# Tuning a minibinder against maleate isomerase

The starting design is a 66-residue, three-helix minibinder set against a bacterial maleate isomerase.

Target sequence: MVDYYGYRKKFAVLVPSTNTAVETEYHKMCPEGVVLATRACVIPPMSVTDEDSFVALVKAIGNATEQGLRDALTVLPDHVIFGYSAETFWDGKDRSDREFERYNSIAQAEGGCNITFGAQAIMDALKCYPGVKRIGVITPYMPVGDGMVVKFLADIGYEVVRIEGHKSDSPVSIAYETSGDNRALVKKVDGDDIDLILQAGTNLHFVELAAQLEQELGKPVLAINAITFWHALRNNGIPDRIKGFGSLLAEN

Starting binder: SLFSDDDEDLERVRALFRELLEEVRANPPELARRRAEHPRQAEADSERFGGGPFRAAAQLFLAIIF

In silico complex, binder last:
Amino acid sequence: MVDYYGYRKKFAVLVPSTNTAVETEYHKMCPEGVVLATRACVIPPMSVTDEDSFVALVKAIGNATEQGLRDALTVLPDHVIFGYSAETFWDGKDRSDREFERYNSIAQAEGGCNITFGAQAIMDALKCYPGVKRIGVITPYMPVGDGMVVKFLADIGYEVVRIEGHKSDSPVSIAYETSGDNRALVKKVDGDDIDLILQAGTNLHFVELAAQLEQELGKPVLAINAITFWHALRNNGIPDRIKGFGSLLAEN
Amino acid sequence: SLFSDDDEDLERVRALFRELLEEVRANPPELARRRAEHPRQAEADSERFGGGPFRAAAQLFLAIIF
Repeated sequence: MVDYYGYRKKFAVLVPSTNTAVETEYHKMCPEGVVLATRACVIPPMSVTDEDSFVALVKAIGNATEQGLRDALTVLPDHVIFGYSAETFWDGKDRSDREFERYNSIAQAEGGCNITFGAQAIMDALKCYPGVKRIGVITPYMPVGDGMVVKFLADIGYEVVRIEGHKSDSPVSIAYETSGDNRALVKKVDGDDIDLILQAGTNLHFVELAAQLEQELGKPVLAINAITFWHALRNNGIPDRIKGFGSLLAEN
Repeated sequence: SLFSDDDEDLERVRALFRELLEEVRANPPELARRRAEHPRQAEADSERFGGGPFRAAAQLFLAIIF
């Protein structure tokens, strides 16, 4: 017996409770017979007044994420997609790989399935574009967050020539950026020295704009939510070529 | 790992927090302008995490990880 809407596959999607873009964009990209079960990870309110209370907040987020994964497994999914950003590439490739392995082991042991993290999905997606070396990046972040993206991409062999962030001061307000705001940042990072444009930040709307920009710029433009959804589809035997969200889903 | 209990990882988290605090202190006009543009979000964040530069650093952290 199979899920009525998920007669091909069922994906659980774990998102922070402050995120609206992942769920919205995934439903736009979702092929027939794949069902999405979105699960929100909520953190209790915590005051941050020193380093110790910041560490406590980080641990609370980690505990909530592990519980969120276990909650997501209750729908008996074929795969779990993490709609998170920084934990996927914080402090370089080696730490990202260890974090991926830790959560993937939980999903395997307790749910019999695998997971998607943005970092491993980015690595796989970039391999679809041989000869790409020099990348322009847009983010919703301040410079510290931008630096994490640069470090991760350097660790996996890519040069970030230019990076521009929206400098959002909160996780919720990232979703307030417009297509015009995103186009302005793309214009700043693009140039003849850019082989590919990458958009980071899962709460930053971009999948439809990415497709438009590929046509306008004549080079690949990859939205993080297209990358993670692509990774989940291809690692679960769904070969569908999906148009309207960029060349990764349409041609790979 | 960001969420690890290992001492090396915890020290990297503390270092991240110090970087975020420096970023908040170096860019107060930018952050103040963003709050004026999103006053409902600024009020909700204050209720959840308190006020001041430590709250602002925590919010920058949350803007990164989700």

Binder helix 1 lies along target Glu51, Phe54, Val58, Trp90 and Val144. Helix 2 reaches target Pro45 and Ser170, while helix 3 and the terminal Phe66 settle near target Pro16, Ile61 and Ser85. All structures and outcomes here are computed, and no binding has been measured.

Each mutant is compared with the template, the best design so far. Residues belong to the binder unless marked as the target's.

## E30N/L62Q

What do these amides do in helices 1 and 3?

Prediction: Expected binding is about unchanged, and the template stays. Asn30 gives up the glutamate's contact with target Lys167, while Gln62 rests on target Pro171 as leucine does. That contact apparently tolerates a polar side chain of similar size.

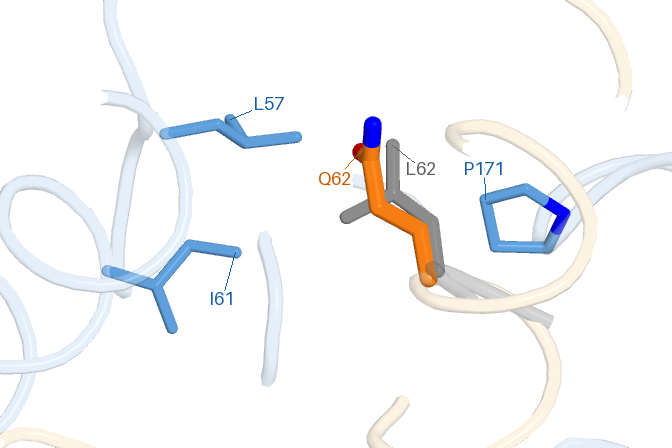
L62Q near target Leu57, Ile61 and Pro171, with the old side chain gray, the new one orange and target residues blue. The close-ups each come from a single predicted structure, whose polar contacts are dashed; only those that persist from model to model count as bonds in the text.

## L16V/A63S

How does the binder respond to a shorter side chain at 16 and a hydroxyl at 63?

Prediction: It is an equivalent predicted binder, so neither mutation is kept. Val16 still reaches target Trp90 and Met148. Ser63 replaces alanine's packing on target Ser170 with a hydrogen bond to its backbone, perhaps an even trade.

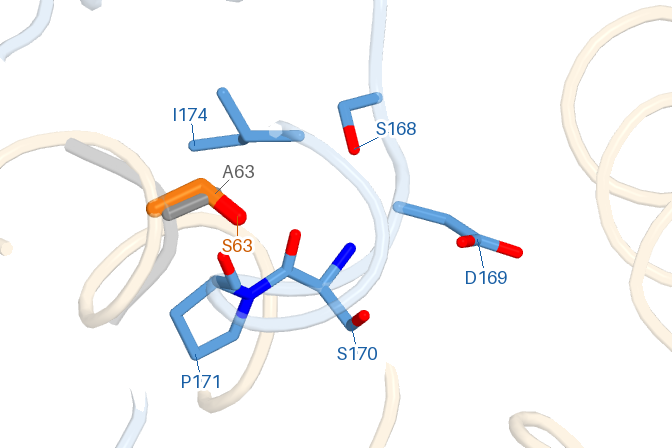
A63S beside target Asp169, Ser170 and Pro171.

## S1K/D9S

What follows from making the N-terminal region more positive?

Prediction: There is no clear predicted change, and the template stands. Lys1 bonds through backbone to target Arg95 and Glu99, where serine bonds to Glu99. Ser9 drops the salt bridge to target Arg95, which seems dispensable or compensated.

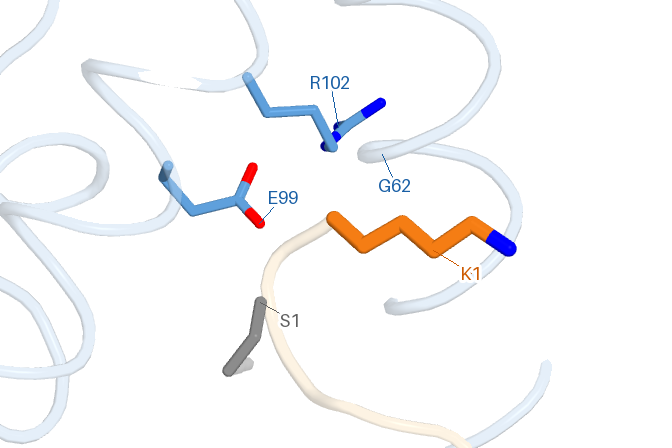
S1K near target Glu99 and Arg102, with the old binder overlaid on the new pose.

## L10Q/P28A/Q41R/F54H

How do these mutations, spread over all three helices, fare?

Prediction: The mutant is a better predicted binder and becomes the template. Gln41 only packs on target Ser170 and Val172; arginine forms a salt bridge to target Asp169 and hydrogen bonds to Ser170 and Ser173. His54 retains phenylalanine's packing on target Val48 and Thr49, adding a bond to the Thr49 backbone. Positions 10 and 28 remain peripheral. The polar contacts may help, but no mutation is isolated.

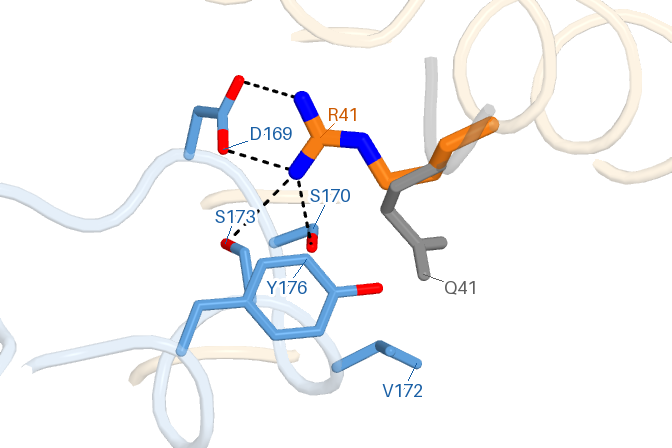
Q41R beside target Asp169, Ser170 and Ser173.

## R14H/L31H/Q59H/F66I

What happens with three histidines and a terminal isoleucine?

Prediction: A large predicted loss follows, and the mutant is discarded. His14 hydrogen-bonds to target Glu51 but lacks arginine's salt bridges to Glu51 and Asp52. Ile66 loses the ring's packing on target Ile61 and Tyr84. His31 adds a bond to the target Lys167 backbone, and His59 stays on target Ser170. Poorer charge pairing and packing could both contribute.

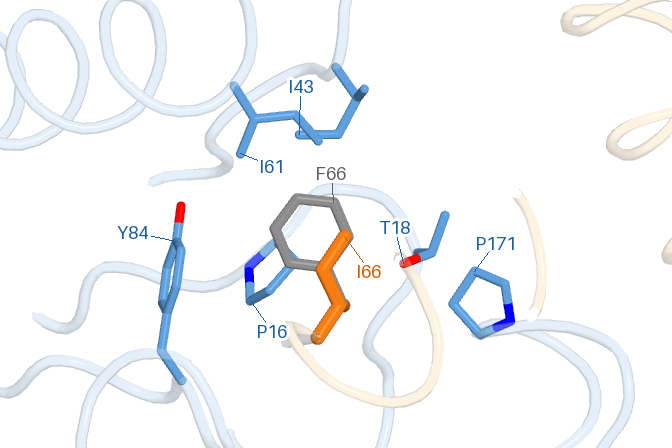
F66I among target Pro16, Ile43, Ile61 and Tyr84.

## V13Y/R34K/G50R/F66L

And a terminal leucine, with mutations further up the chain?

Prediction: Expected binding holds level, leaving the template in place. Leu66 keeps most of phenylalanine's partners, including target Tyr84, so a ring seems optional. Tyr13 retains target Val58 but loses Phe54 and Val55. Lys34 leaves target Asp169 for a salt bridge with Glu177, and Arg50 finds no lasting partner.

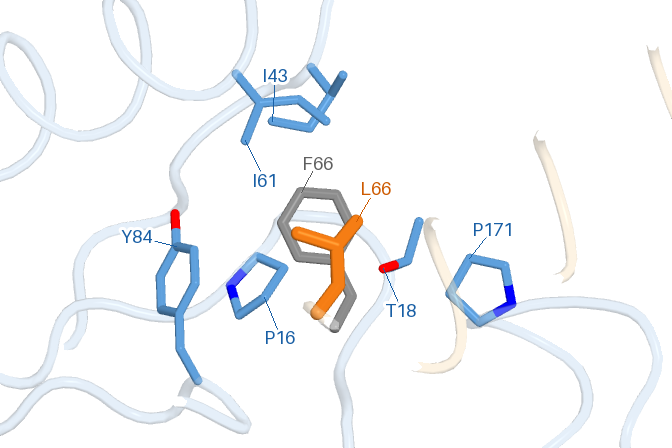
F66L among target Pro16, Ile43 and Tyr84.

## E19R/L20F/F49W/I65P

What do larger side chains and a proline in helix 3 bring?

Prediction: This is a much poorer predicted binder and is set aside. Trp49 loses the backbone hydrogen bond to target Val48. Pro65 keeps its bond to target Ser85 but shifts its packing from Ile61 to Ala86. Arg19 and Phe20 both lie on target Val144. Tryptophan's bulk or proline's rigidity may disturb the fit.

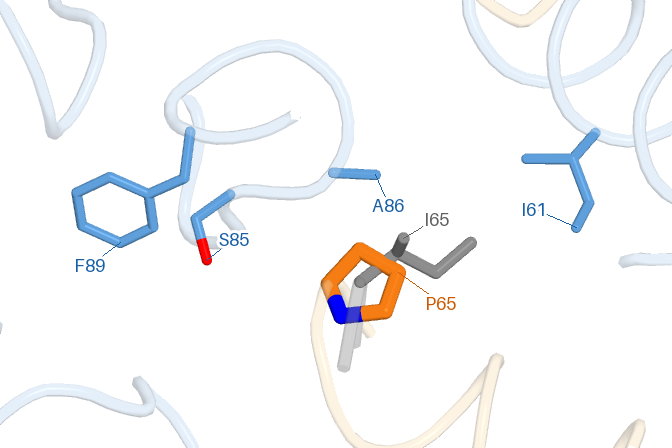
I65P near target Ile61, Ser85 and Ala86.

## S1D/R41N

What if both positions move toward negative charge?

Prediction: The result is a predicted tie, and the template continues. Asp1, replacing a loosely engaged serine, pairs with target Arg102 but sits near the like-charged Glu99. Asn41 keeps the bond to target Ser170 and loses the Asp169 salt bridge. His38 now bonds to target Asp169, possibly compensating.

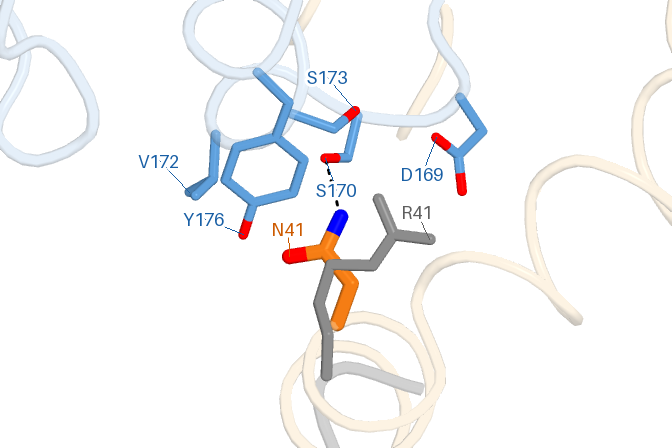
R41N beside target Asp169, Ser170 and Ser173.

## D5M/A58V

How does added hydrophobic bulk at 5 and 58 perform?

Prediction: The mutant is expected to be a stronger binder and takes over as template. Met5 exchanges a salt bridge with target Lys59 for packing on Val58 and Lys59. The binder's new Val58 extends alanine's contact with target Val48 to Leu57. Covering more nonpolar surface plausibly explains the gain, though the mutations are not separated.

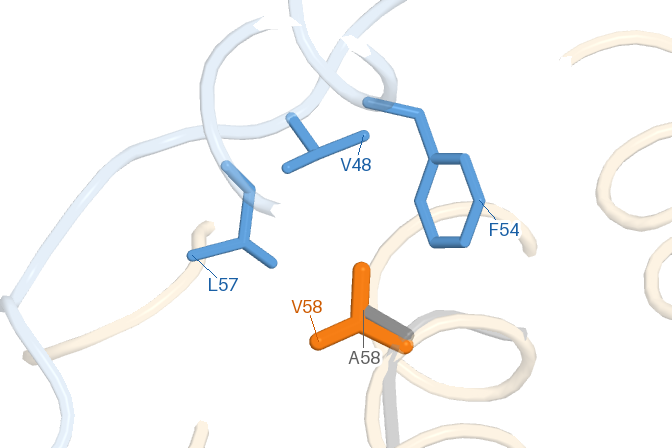
A58V facing target Val48, Phe54 and Leu57.

## Q59M/A63F

What about these hydrophobic substitutions in helix 3?

Prediction: They give a predicted loss and are dropped. Met59 loses glutamine's contact with target Ser170. Phe63 spreads from alanine's spot on target Ser170 to Tyr141 and Ser168 through Pro171. Despite the wider contact, the ring may crowd this loop.

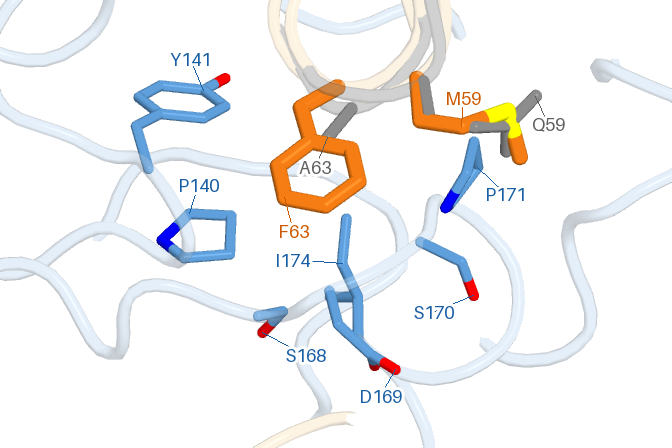
Q59M/A63F near target Tyr141, Ser170 and Pro171.

## R48W/A63F

How does phenylalanine at 63 fare alongside tryptophan at 48?

Prediction: The mutant is expected to be a far weaker binder, so the template remains. Trp48 still packs on target Pro45 but loses arginine's bond to the Ile43 backbone. Phe63 presses against target Pro140, Tyr141 and Ile174. Its presence in both predicted losses, with serine tolerated, suggests that 63 should be small, although it is never mutated alone.

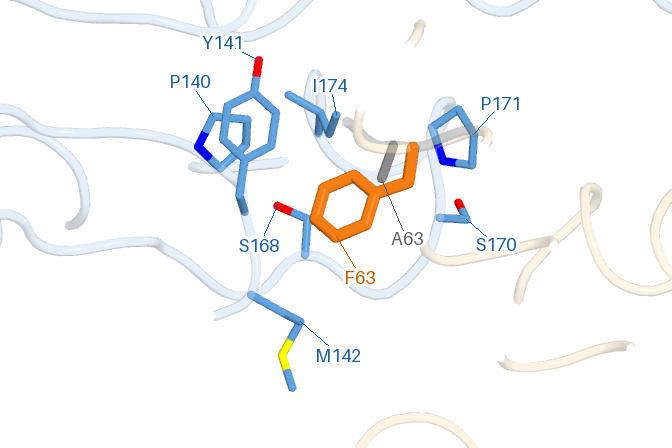
A63F among target Pro140, Tyr141, Pro171 and Ile174.

## S1Q/L2F/R41F/F61H

What comes of adding phenylalanines at 2 and 41, removing one at 61 and changing the first residue?

Prediction: The predicted loss is large, and nothing carries forward. The binder shifts on the target. His61 abandons phenylalanine's hydrophobic partners, target Phe54 and Val58, for Met142, and Phe41 loses the bond to target Ser170. Gln1 and Phe2 newly reach target Arg102 and Tyr103. Removing a hydrophobic anchor at 61 is a plausible cause.

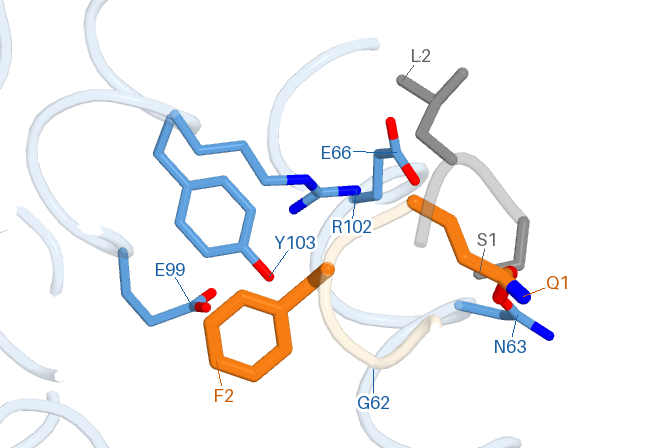
S1Q/L2F near target Arg102 and Tyr103, with the old binder overlaid on the new pose.

## M5L/F49L

How does leucine serve at these positions?

Prediction: Predicted binding is much the same, and the template is retained. Leu5 covers target Val58 and Lys59 as methionine does. Leu49 loses the backbone bond to target Val48 but packs on Pro45, so that bond appears inessential.

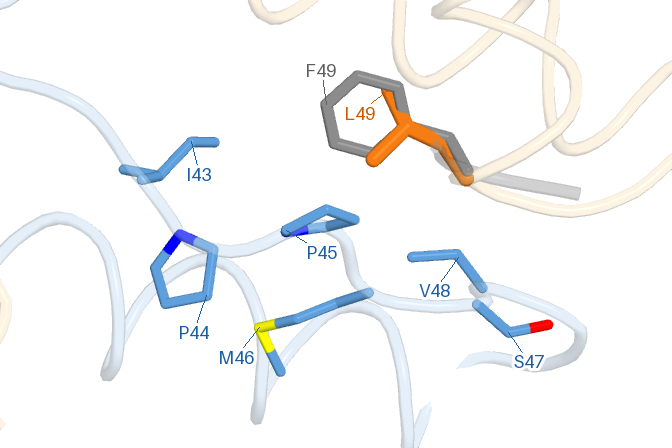
F49L near target Pro45 and Val48.

## R12L/E19F/R34Q/D45Y

What is the effect of removing four charged side chains?

Prediction: No real predicted difference emerges, so the template stays. Leu12 trades a salt bridge with target Asp91 for packing on Trp90, escaping the like-charged Arg95. Gln34 still bonds to the target backbone at Lys167. Tyr45 gains contact with target Ile43 and Pro45, while position 19 still only grazes target Val144. These charges seem replaceable.

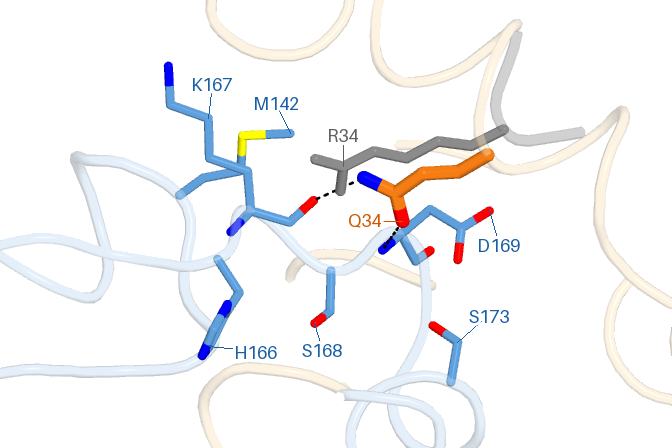
R34Q beside target Lys167, Ser168 and Asp169.

## E19D/L31R/I64A/F66H

What happens when helix 1 and the C-terminus both become less hydrophobic?

Prediction: The mutant is a comparable predicted binder and is not adopted. Ala64 loses isoleucine's packing on target Gly145 and Met148. His66 keeps target Pro16 and Tyr84 but loses Ile43. Asp19 remains peripheral. Arg31 gains a salt bridge to target Asp169, which may offset the lost packing.

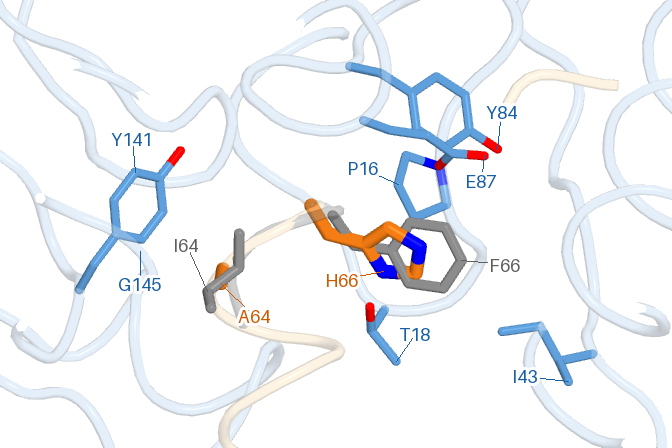
I64A/F66H near target Pro16, Tyr84, Tyr141 and Gly145.

## G51S/R55G

What if a loop glycine is replaced and another introduced in helix 3?

Prediction: A predicted gain makes this the new template. Neither original residue holds the target, Ser51 stays clear, and Gly55 only brushes target Val48. Elsewhere, Arg14 regains its salt bridge to target Glu51 and Phe49 reaches target Leu57. The mutated residues' contacts do not explain the gain; an adjustment of the backbone might.

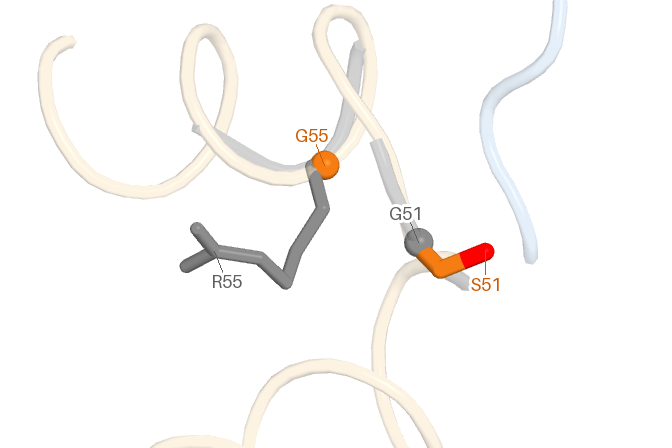
G51S/R55G, with no target residue near enough to draw.

## D9G/F49M

How do glycine at 9 and methionine at 49 compare?

Prediction: This is a far poorer predicted binder, and it is rejected. Gly9 loses the salt bridge to target Arg95, while Met49 loses phenylalanine's packing on target Ile43 and Leu57 and its backbone bond to Val48. Earlier mutants tolerate Ser9 and Leu49, so the likelier causes are glycine loosening helix 1 or position 49 disengaging altogether.

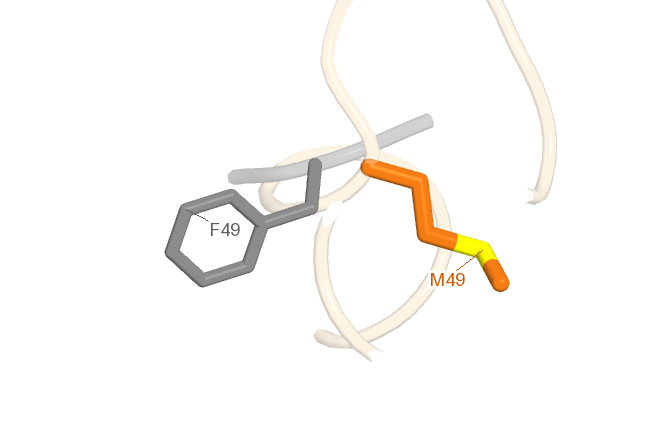
D9G/F49M with the old binder overlaid on the new pose and no target residue near enough to draw.

## The resulting design

The best design carries D5M/L10Q/P28A/Q41R/G51S/F54H/R55G/A58V. It is a far better predicted binder than the start, with a confidently modelled interface.

Final binder: SLFSMDDEDQERVRALFRELLEEVRANAPELARRRAEHPRRAEADSERFGSGPHGAAVQLFLAIIF

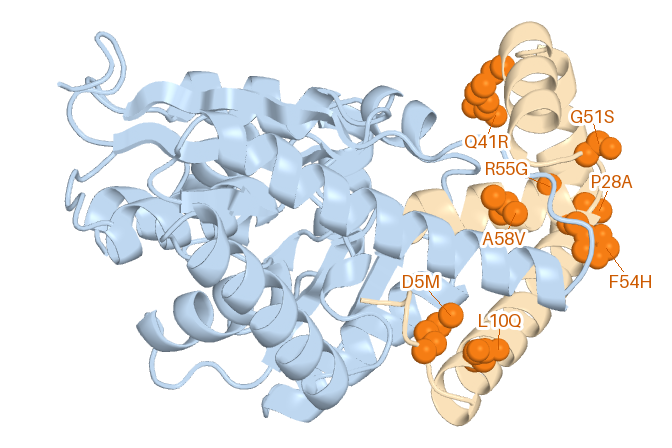
The final complex, with the target pale blue, the binder pale orange and mutated side chains as orange spheres.

## What the target wants

The predictions favor hydrophobic cover for target Val48, Phe54, Leu57 and Val58, supplied by binder Val13, Phe17, Val58 and Phe61, with methionine or leucine at 5. Position 49 suits phenylalanine or leucine, and Ile65 packs on target Ile61. Phenylalanine, leucine and histidine at 66 all reach target Pro16 and Tyr84.

Around this core, the favored design pairs Arg14 and Arg18 with target Glu51, while Arg48 and His54 bond to target backbone. Target Asp169 accepts varied polar partners, and positions 1 and 19 are permissive.

The predictions favor a small residue at 63. They also argue for caution with glycine at 9, histidine at 14 or 61, tryptophan at 48 or 49, methionine at 49, proline at 65 and isoleucine at 66, although each appears only alongside other mutations.